The target is a MerR family transcriptional regulator from Hyphomicrobiales, possibly a single domain of it.

Target sequence: MPTYAERCFSVEEAASLAGLRRGNLDVIIHRLKDGAECLFAGKRGGRRWFSIKDITVLAVARELERSGMVLLTAVAAAFEHLQQPPDPDAILIVPVGTVSTRSGRIIADRDVARLLVEKSQTLIPIGAIAGRVTEACAEMYKNAA

Starting antibody Fv (heavy chain H: and light chain L:, each numbered sequentially; unprefixed residues are the target's): VH: EVQLVESGGGLVQPGGSLRLSCAASGFYLILSEMSWVRQAPGKGLEWVSVIDLEDNTQYADSVKGRFTISRHNSKNTLYLQMNSLRAEDTAVYYCARLFNGFNVWGQGTTVTVSS VL: DIVMTQSPSFLSASVGDRVTITCRASQGISSDSLAWYQQKPGKAPKLLIYAADQLKSGVPSRFSGSGSGTEFTLTISSLQPEDFATYYCQQWDESKPITFGQGTKLEIK

Predicted starting complex, target first:
């Protein structure tokens, strides 16, 4: 079982595990240009390797982008909140229409029902997503042995 | 350790130019919205400029047309090119990272514009 | 531009006191875009509160924020000697230039 930050999954595996088409992952890597190694490490032969952390960032960024956030902003927001494994019950709250990394906070899922909200919010279950990605990564790692 | 370190301040005559640098470590500049904030001696904080993840920029009216914010992501370094400097530009210049407020600040570099 | 006006500009208080600093925006702003900073002499500012009422990690719980629209407050529930500093509010509305309040200097008696 690899650690959260250990980069041992191929680009094809990472796309599958993050719920992305390979082409979408290629676009993200291209947009990050000189900084793309925030999401992978290069090795011999120029191959890119991804960690559970990297894949979870991609999965959460996909959910943020689907909610209307611009791609690089979604990647940056996901990256900021996933440098450590999130609590299993963590929910990321982002105001609807947010176009920057300026806003976003984490609450526990048990606190969602008590949240009084005067404006629309996007709720992303980052704890559940991270758990699901970790499980899928563990299965793929075991089967590759 | 997350850190920002400014450099390039100094004494310059009115009408002169100066380029400030801000070296970032412990985080990725390409994933960061970055800003310059200044503080004249004995005065409050004044925002100067911001650059977002898409390299869109905004400037305070007091510096528009004279100052240019930029960055070199592979060097993890932010810049402020200051042209046509005036006495009122005399200040300590801070770089800062904007994520839920200005959550990381450098120590500042001093610019003095004087004859 | 959104003008941020703090009151009072200067405050003298004793250790243990409850102090309140008010920040007024010249037009309504999102609470998500309002922050409070502490600055000690010779040092860079330090973020205390973001999104009007969210305490930054590592900031003592005696600090709290509240408000919405045009009126925001920073409260220190029991003033400590290390709280001597100047305090700034700041807005970063995405559609407008970033602006700071003029500052409130807090001195300990």
């Amino acid at each position: 079982m690899p650690t959260y930050a250990e980069r041992c999954f191929s680009v094809e595996e990472a796309a599958s595990l993050a719920g992305l088409r390979r082409g979408n992952l290629d676009v993200i890597i291209h947009r990050l240009k000189d900084g793309a190694e925030c999401l992978f490490a290069g090795k011999r032969g120029g191959r890119r390797w991804f960690s559970i952390k990297d894949i979870t960032v991609l999965a959460v960024a996909r959910e943020l982008e689907r909610s209307g956030m611009v791609l690089l902003t979604a990647v940056a927001a996901a990256f900021e909140h996933l440098q450590q494994p999130p609590d299993p019950d963590a929910i990321l709250i982002v105001p609807v229409g947010t176009v920057s990394t300026r806003s976003g906070r984490i609450i526990a899922d048990r606190d969602v029902a008590r949240l009084l909200v005067e404006k629309s919010q996007t709720l992303i279950p980052i704890g559940a997503i991270a758990g699901r990605v970790t499980e899928a990564c563990a299965e793929m790692y075991k089967n590759a042995a | 350790e997350v850190q920002l370190v400014e450099s390039g301040g100094g004494l310059v005559q009115p009408g002169g130019s100066l380029r400030l640098s801000c070296a970032a470590s412990g985080f990725y500049l390409i994933l960061s919205e970055m800003s310059w904030v200044r503080q004249a001696p004995g005065k409050g904080l004044e925002w100067v400029s911001v650059i977002d993840l898409e390299d869109n920029t905004q400037y305070a009216d007091s510096v528009k047309g004279r100052f240019t914010i930029s960055r070199h992501n592979s060097k993890n370094t932010l810049y402020l090119q200051m042209n046509s400097l005036r006495a009122e530009d005399t200040a300590v210049y801070y770089c800062a990272r904007l994520f839920n407020g200005f959550n990381v600040w450098g120590q500042g570099t001093t610019v003095t514009v004087s004859s | 531009d959104i003008v941020m006006t703090q009151s009072p500009s200067f405050l003298s208080a004793s250790v243990g006191d409850r102090v309140t600093i008010t920040c007024r925006a010249s037009q309504g702003i999102s609470s998500d875009s309002l922050a409070w900073y502490q600055q000690k002499p010779g040092k860079a500012p330090k973020l205390l509160i973001y999104a009007a009422d969210q305490l930054k990690s590592g900031v003592p719980s005696r600090f709290s924020g509240s408000g919405s629209g045009t009126e925001f407050t920073l409260t220190i529930s029991s003033l400590q000697p290390e709280d001597f500093a100047t305090y700034y509010c700041q807005q970063w509305d995405e559609s407008k230039p970033i602006t700071f309040g003029q500052g409130t200097k807090l001195e300990i008696k």

All structures and binding outcomes here come from computation, not from measurement.

The first mutant, H:R97E in CDR-H3, gives a large predicted loss against the starting design. H:Arg97 forms a salt bridge with Glu80 on a target helix, whereas the glutamate has no reliably placed conformation. Swapping an attraction for two neighboring negative charges is the likely cause.

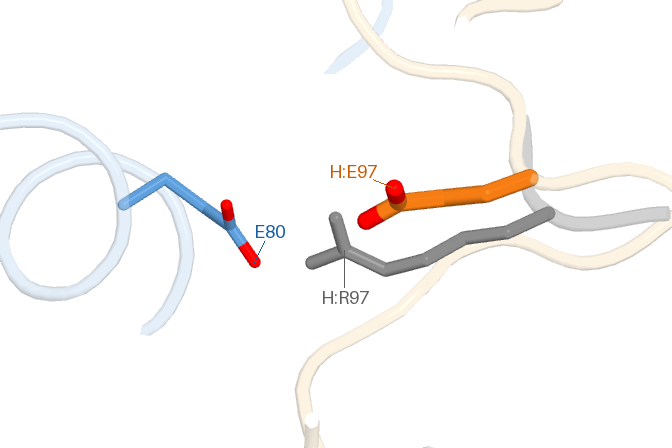
H:R97E beside Glu80, with the old side chain in gray, the new one in orange and the target in blue. The close-ups each come from a single predicted structure, whose polar contacts are dashed; only those that persist from model to model count as bonds in the text.

L:S30F/L:W92F improves predicted binding and becomes the running best. In CDR-L1, L:Ser30 only grazes Lys119, while phenylalanine lies against both Glu118 and Lys119, whose carbon stems can support a ring. In CDR-L3, L:Phe92 keeps the tryptophan's contact and backbone hydrogen bond with Arg102. The added surface at L:30 is a plausible source of the gain, but this mutant cannot separate the edits.

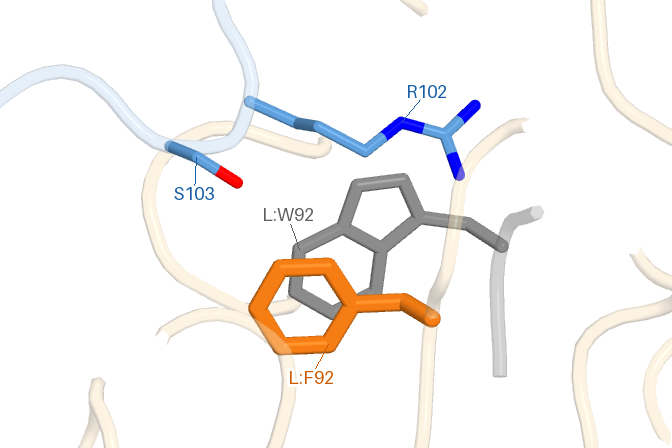
L:W92F with Arg102 and Ser103.

H:V50M/H:G101Q, in CDR-H2 and CDR-H3, is computed to be unfavorable. Both original residues sit at the fringe of Arg102. Methionine gets no more contact, glutamine finds no stable partner, and H:Asn100 loses its backbone hydrogen bond to Arg102. The added bulk may disturb CDR-H3, though either edit could be responsible.

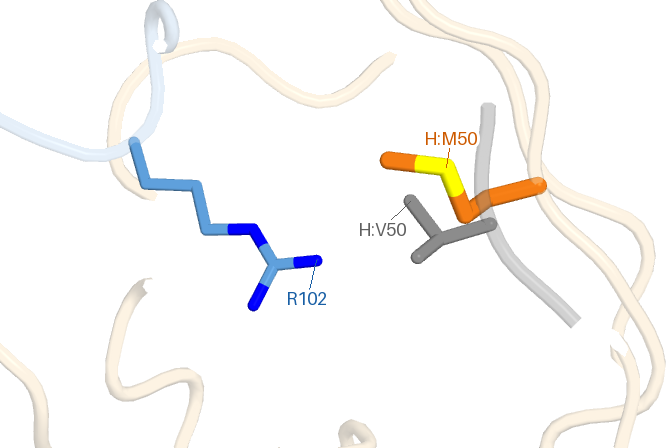
H:V50M next to Arg102.

Predicted binding falls sharply with H:L98W in CDR-H3. The leucine rests against Arg102; tryptophan gives that up for a hydrogen bond to the backbone of Thr101. H:Phe99 loses touch with Thr101, and the H:Asn100 backbone bond to Arg102 goes too, suggesting that the large ring unsettles the fit between the two loops.

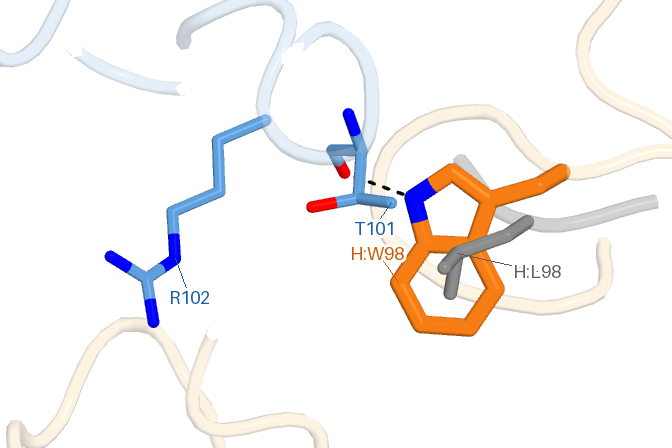
H:L98W with Thr101 and Arg102.

L:I98L in CDR-L3 leaves predicted binding essentially unchanged and is not kept. Both isomers merely brush Arg102, so moving the branch point probably matters little.

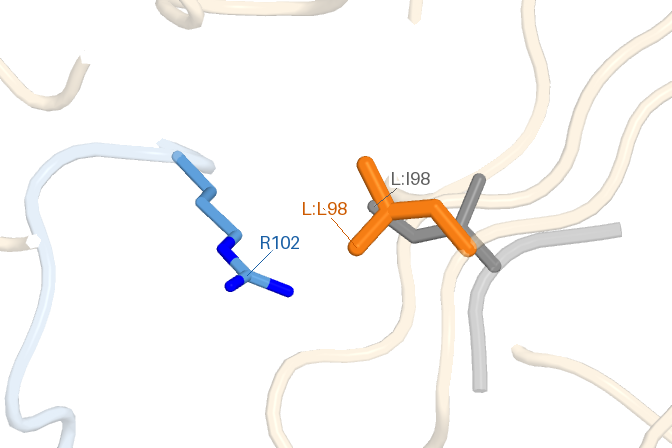
L:I98L near Arg102.

The calculation is indifferent to L:F92M, and phenylalanine stays. Methionine preserves both the contact with Arg102 and the backbone hydrogen bond to it. A flexible hydrophobic chain apparently serves here as well as a ring.

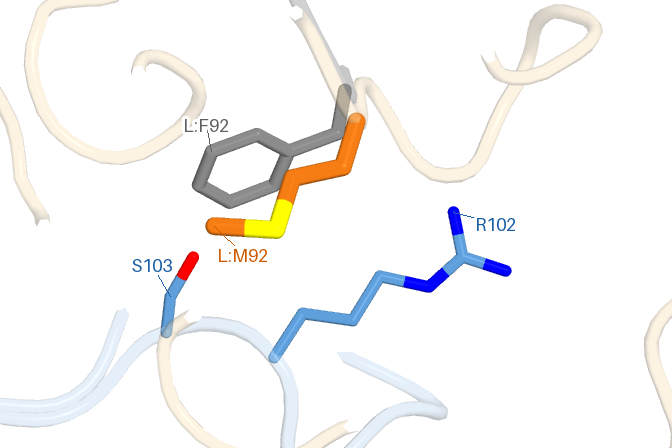
L:F92M with Arg102 and Ser103.

H:E33D in CDR-H1 brings a predicted loss. Aspartate retains the glutamate's salt bridge with Arg102 and hydrogen bond to Ser100, but no longer lies along the arginine. The L:Phe92 backbone bond to Arg102 also disappears. The charge is the same, so the shorter reach is the likely problem.

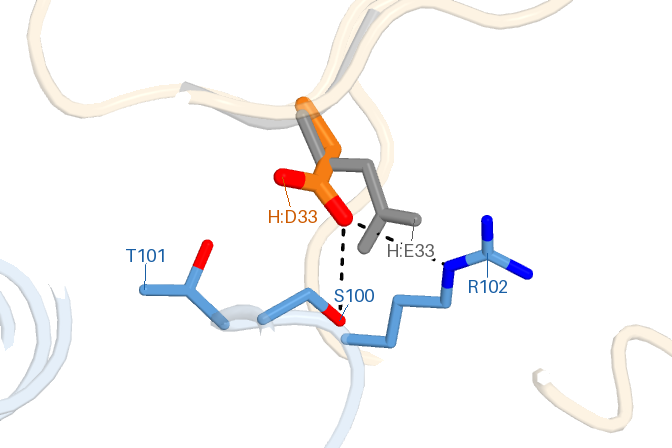
H:E33D with Ser100, Thr101 and Arg102.

H:L31N/L:F30N is disfavored by the calculation. In CDR-H1, H:Leu31 covers Ala76 and Phe79 on a target helix. Asparagine touches Leu39 and Ala76 and hydrogen-bonds to the latter's backbone, but leaves Phe79. Meanwhile L:Asn30 keeps Lys119 and loses Glu118. Both edits give up hydrophobic surface, which may explain the result, though their shares are unknown.

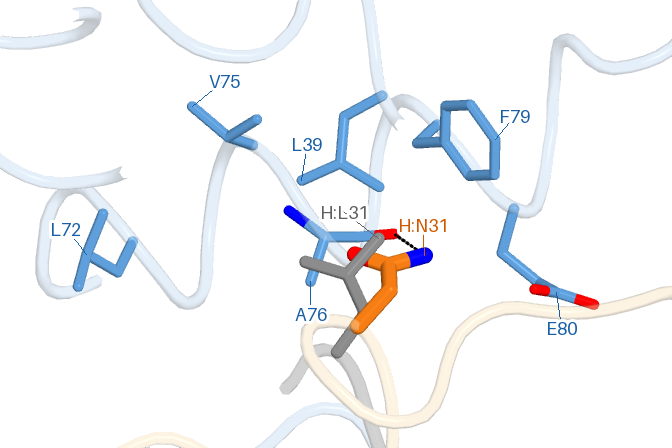
H:L31N among target residues including Leu39, Ala76 and Phe79.

H:L98D is computed to be strongly unfavorable. Aspartate keeps the leucine's contact with Arg102 and adds a salt bridge to it, plus a backbone hydrogen bond to Thr101. However, H:Asn100 and L:Phe92 both lose their backbone bonds to Arg102. As with tryptophan, replacing this leucine seems to disturb how the arginine is held, and a new charge pair does not compensate.

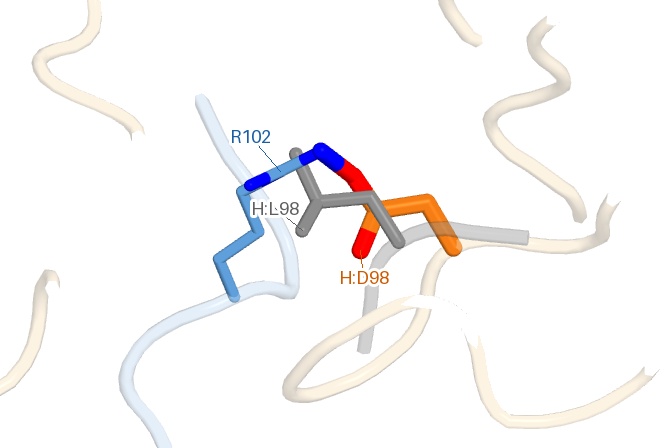
H:L98D beside Arg102.

With H:N100L in CDR-H3, predicted binding stays about level, and the edit is dropped. Leucine trades the asparagine's hydrogen bond to the Gly104 backbone for contact with Ser103 and Gly104, while the main-chain bond to Arg102 survives. The exchange appears to be roughly even.

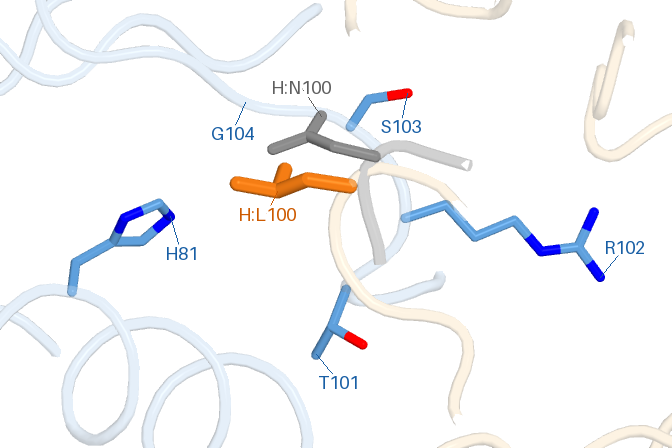
H:N100L with His81, Arg102, Ser103 and Gly104.

H:N100Y yields a predicted gain and is carried into the running best. Tyrosine also gives up the Gly104 hydrogen bond and keeps the main-chain bond to Arg102. But it spreads along the target loop from Arg102 to Arg105 and reaches His81, which it both touches and hydrogen-bonds to. A broad ring with a polar tip plausibly links loop and helix in a way the smaller residues cannot.

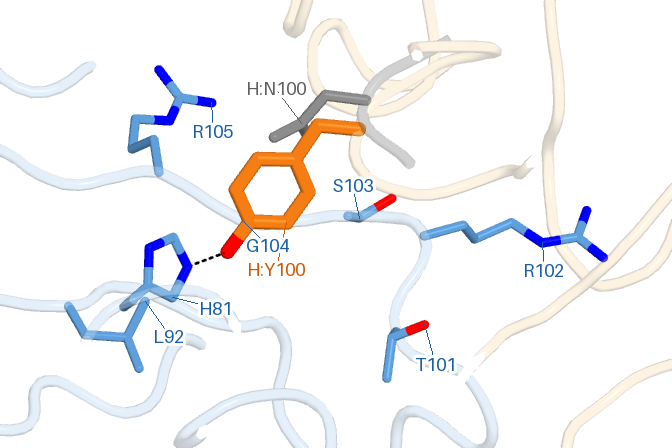
H:N100Y with His81 and the stretch from Thr101 to Arg105.

Predicted binding is improved by L:D32L in CDR-L1, making this the running best. The aspartate has a salt bridge with Lys119 and touches Ser103, with a backbone hydrogen bond there. Leucine instead settles against Pro95, Gly104 and Arg105, and neighboring L:Phe30 picks up Pro95 and Gln121. Covering the nonpolar proline seems to be worth more than the polar links surrendered.

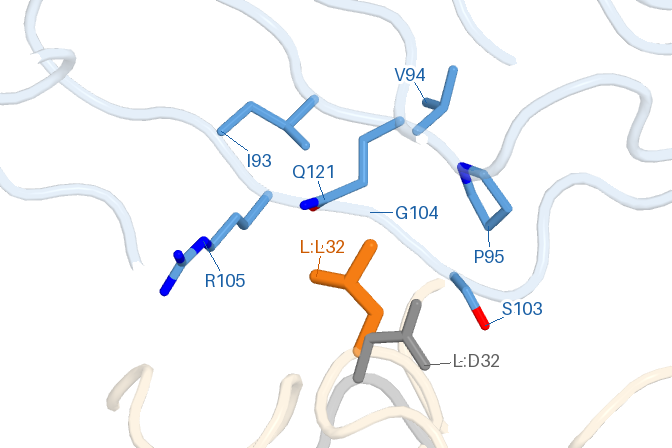
L:D32L among target residues including Pro95, Ser103, Gly104 and Arg105.

L:I29S, also in CDR-L1, reduces predicted binding. Isoleucine hardly meets Glu118, whereas serine hydrogen-bonds to it. Yet L:Phe30 comes off Pro95 and H:Tyr100 loses its backbone bond to Arg102, even as the heavy chain gains bonds to Thr101. The isoleucine may matter mainly for holding its own loop in shape.

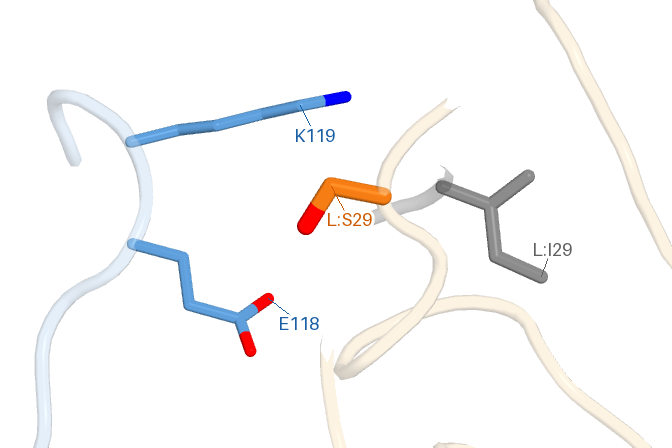
L:I29S with Glu118 and Lys119.

The pair H:E33D/L:F92W is computed to be unfavorable. H:Asp33 keeps the Arg102 salt bridge but loses the glutamate's hydrogen bond to Ser100. Like phenylalanine, L:Trp92 lies against Arg102, now hydrogen-bonding to that residue's backbone and to Ser103, while nearby L:Glu94 loses its links to Val99 and Arg102. H:E33D was already disfavored alone, so the tryptophan need not be at fault.

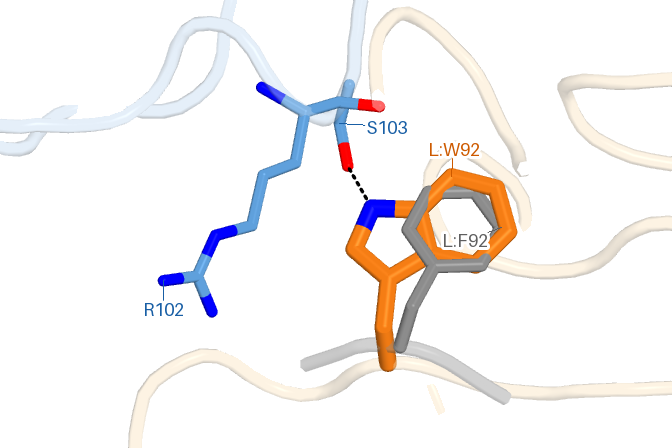
L:F92W with Arg102 and Ser103.

L:S31D in CDR-L1 makes no real difference to predicted binding and is not adopted. Serine hydrogen-bonds to Glu118 through both backbone and side chain, while aspartate has no lasting target contact. Those bonds may be worth little, or a new contact between L:Leu32 and Val94 may offset them; the contacts do not settle it.

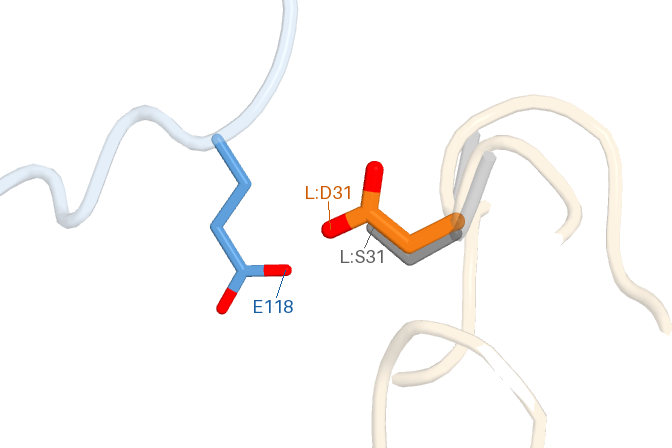
L:S31D near Glu118.

The calculation disfavors L:L32N. Asparagine touches Ser103 and hydrogen-bonds to Arg105, but abandons the leucine's contacts with Pro95 and Gly104. It is similar in size to leucine yet polar, like the earlier aspartate, which supports the inference that this site prefers a hydrophobic side chain.

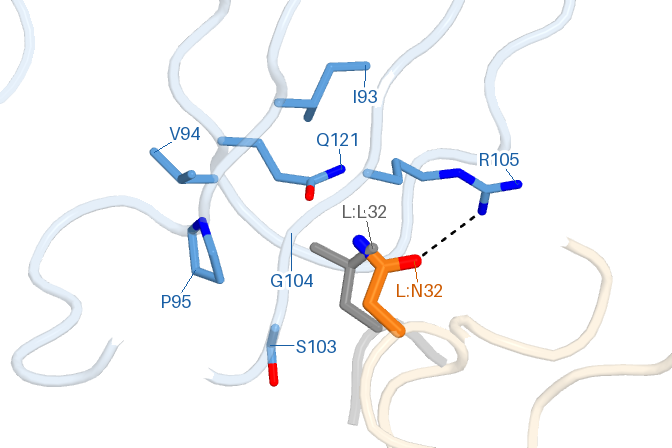
L:L32N among target residues including Pro95, Ser103, Gly104 and Arg105.

The best design overall carries H:N100Y/L:S30F/L:D32L/L:W92F. It shows a large predicted gain over the start, and its interface is modelled with confidence.

Final sequence: VH: EVQLVESGGGLVQPGGSLRLSCAASGFYLILSEMSWVRQAPGKGLEWVSVIDLEDNTQYADSVKGRFTISRHNSKNTLYLQMNSLRAEDTAVYYCARLFYGFNVWGQGTTVTVSS VL: DIVMTQSPSFLSASVGDRVTITCRASQGIFSLSLAWYQQKPGKAPKLLIYAADQLKSGVPSRFSGSGSGTEFTLTISSLQPEDFATYYCQQFDESKPITFGQGTKLEIK

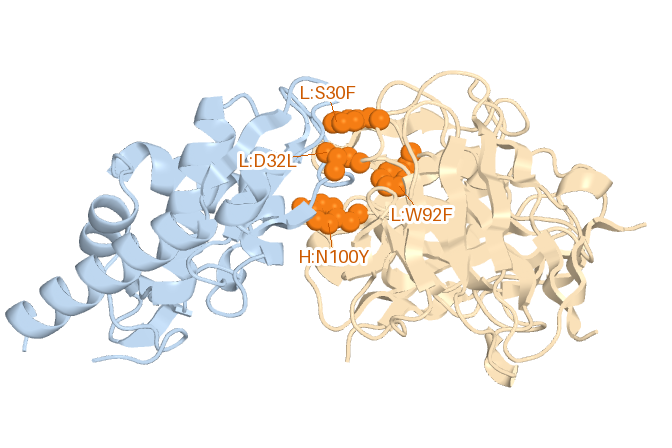
The whole final complex, with the target in pale blue, the binder in pale orange and the side chains that differ from the start as orange spheres.

The predictions favor a binder built around the target loop that carries Arg102. That means glutamate at H:33 for the salt bridge, leucine at H:98 against the arginine, and backbone hydrogen bonds from H:100 and L:92. Tyrosine is the preferred residue tried at H:100, where it also reaches His81, while L:92 accepts phenylalanine or methionine.

To one side, the target helix bearing Glu80 calls for a positive partner, arginine at H:97. To the other, the patch around Pro95 favors leucine at L:32. Hydrophobic residues at L:30 and at H:31, over Ala76 and Phe79, also look suitable, although both were tested only in paired edits.

The calculations argue against a negative charge facing Glu80, a bulky or acidic residue at H:98, a shorter acid at H:33, and small polar residues at L:29 or L:32. Above all, they suggest that an extra hydrogen bond or salt bridge is a poor bargain if it costs the backbone bonds to Arg102.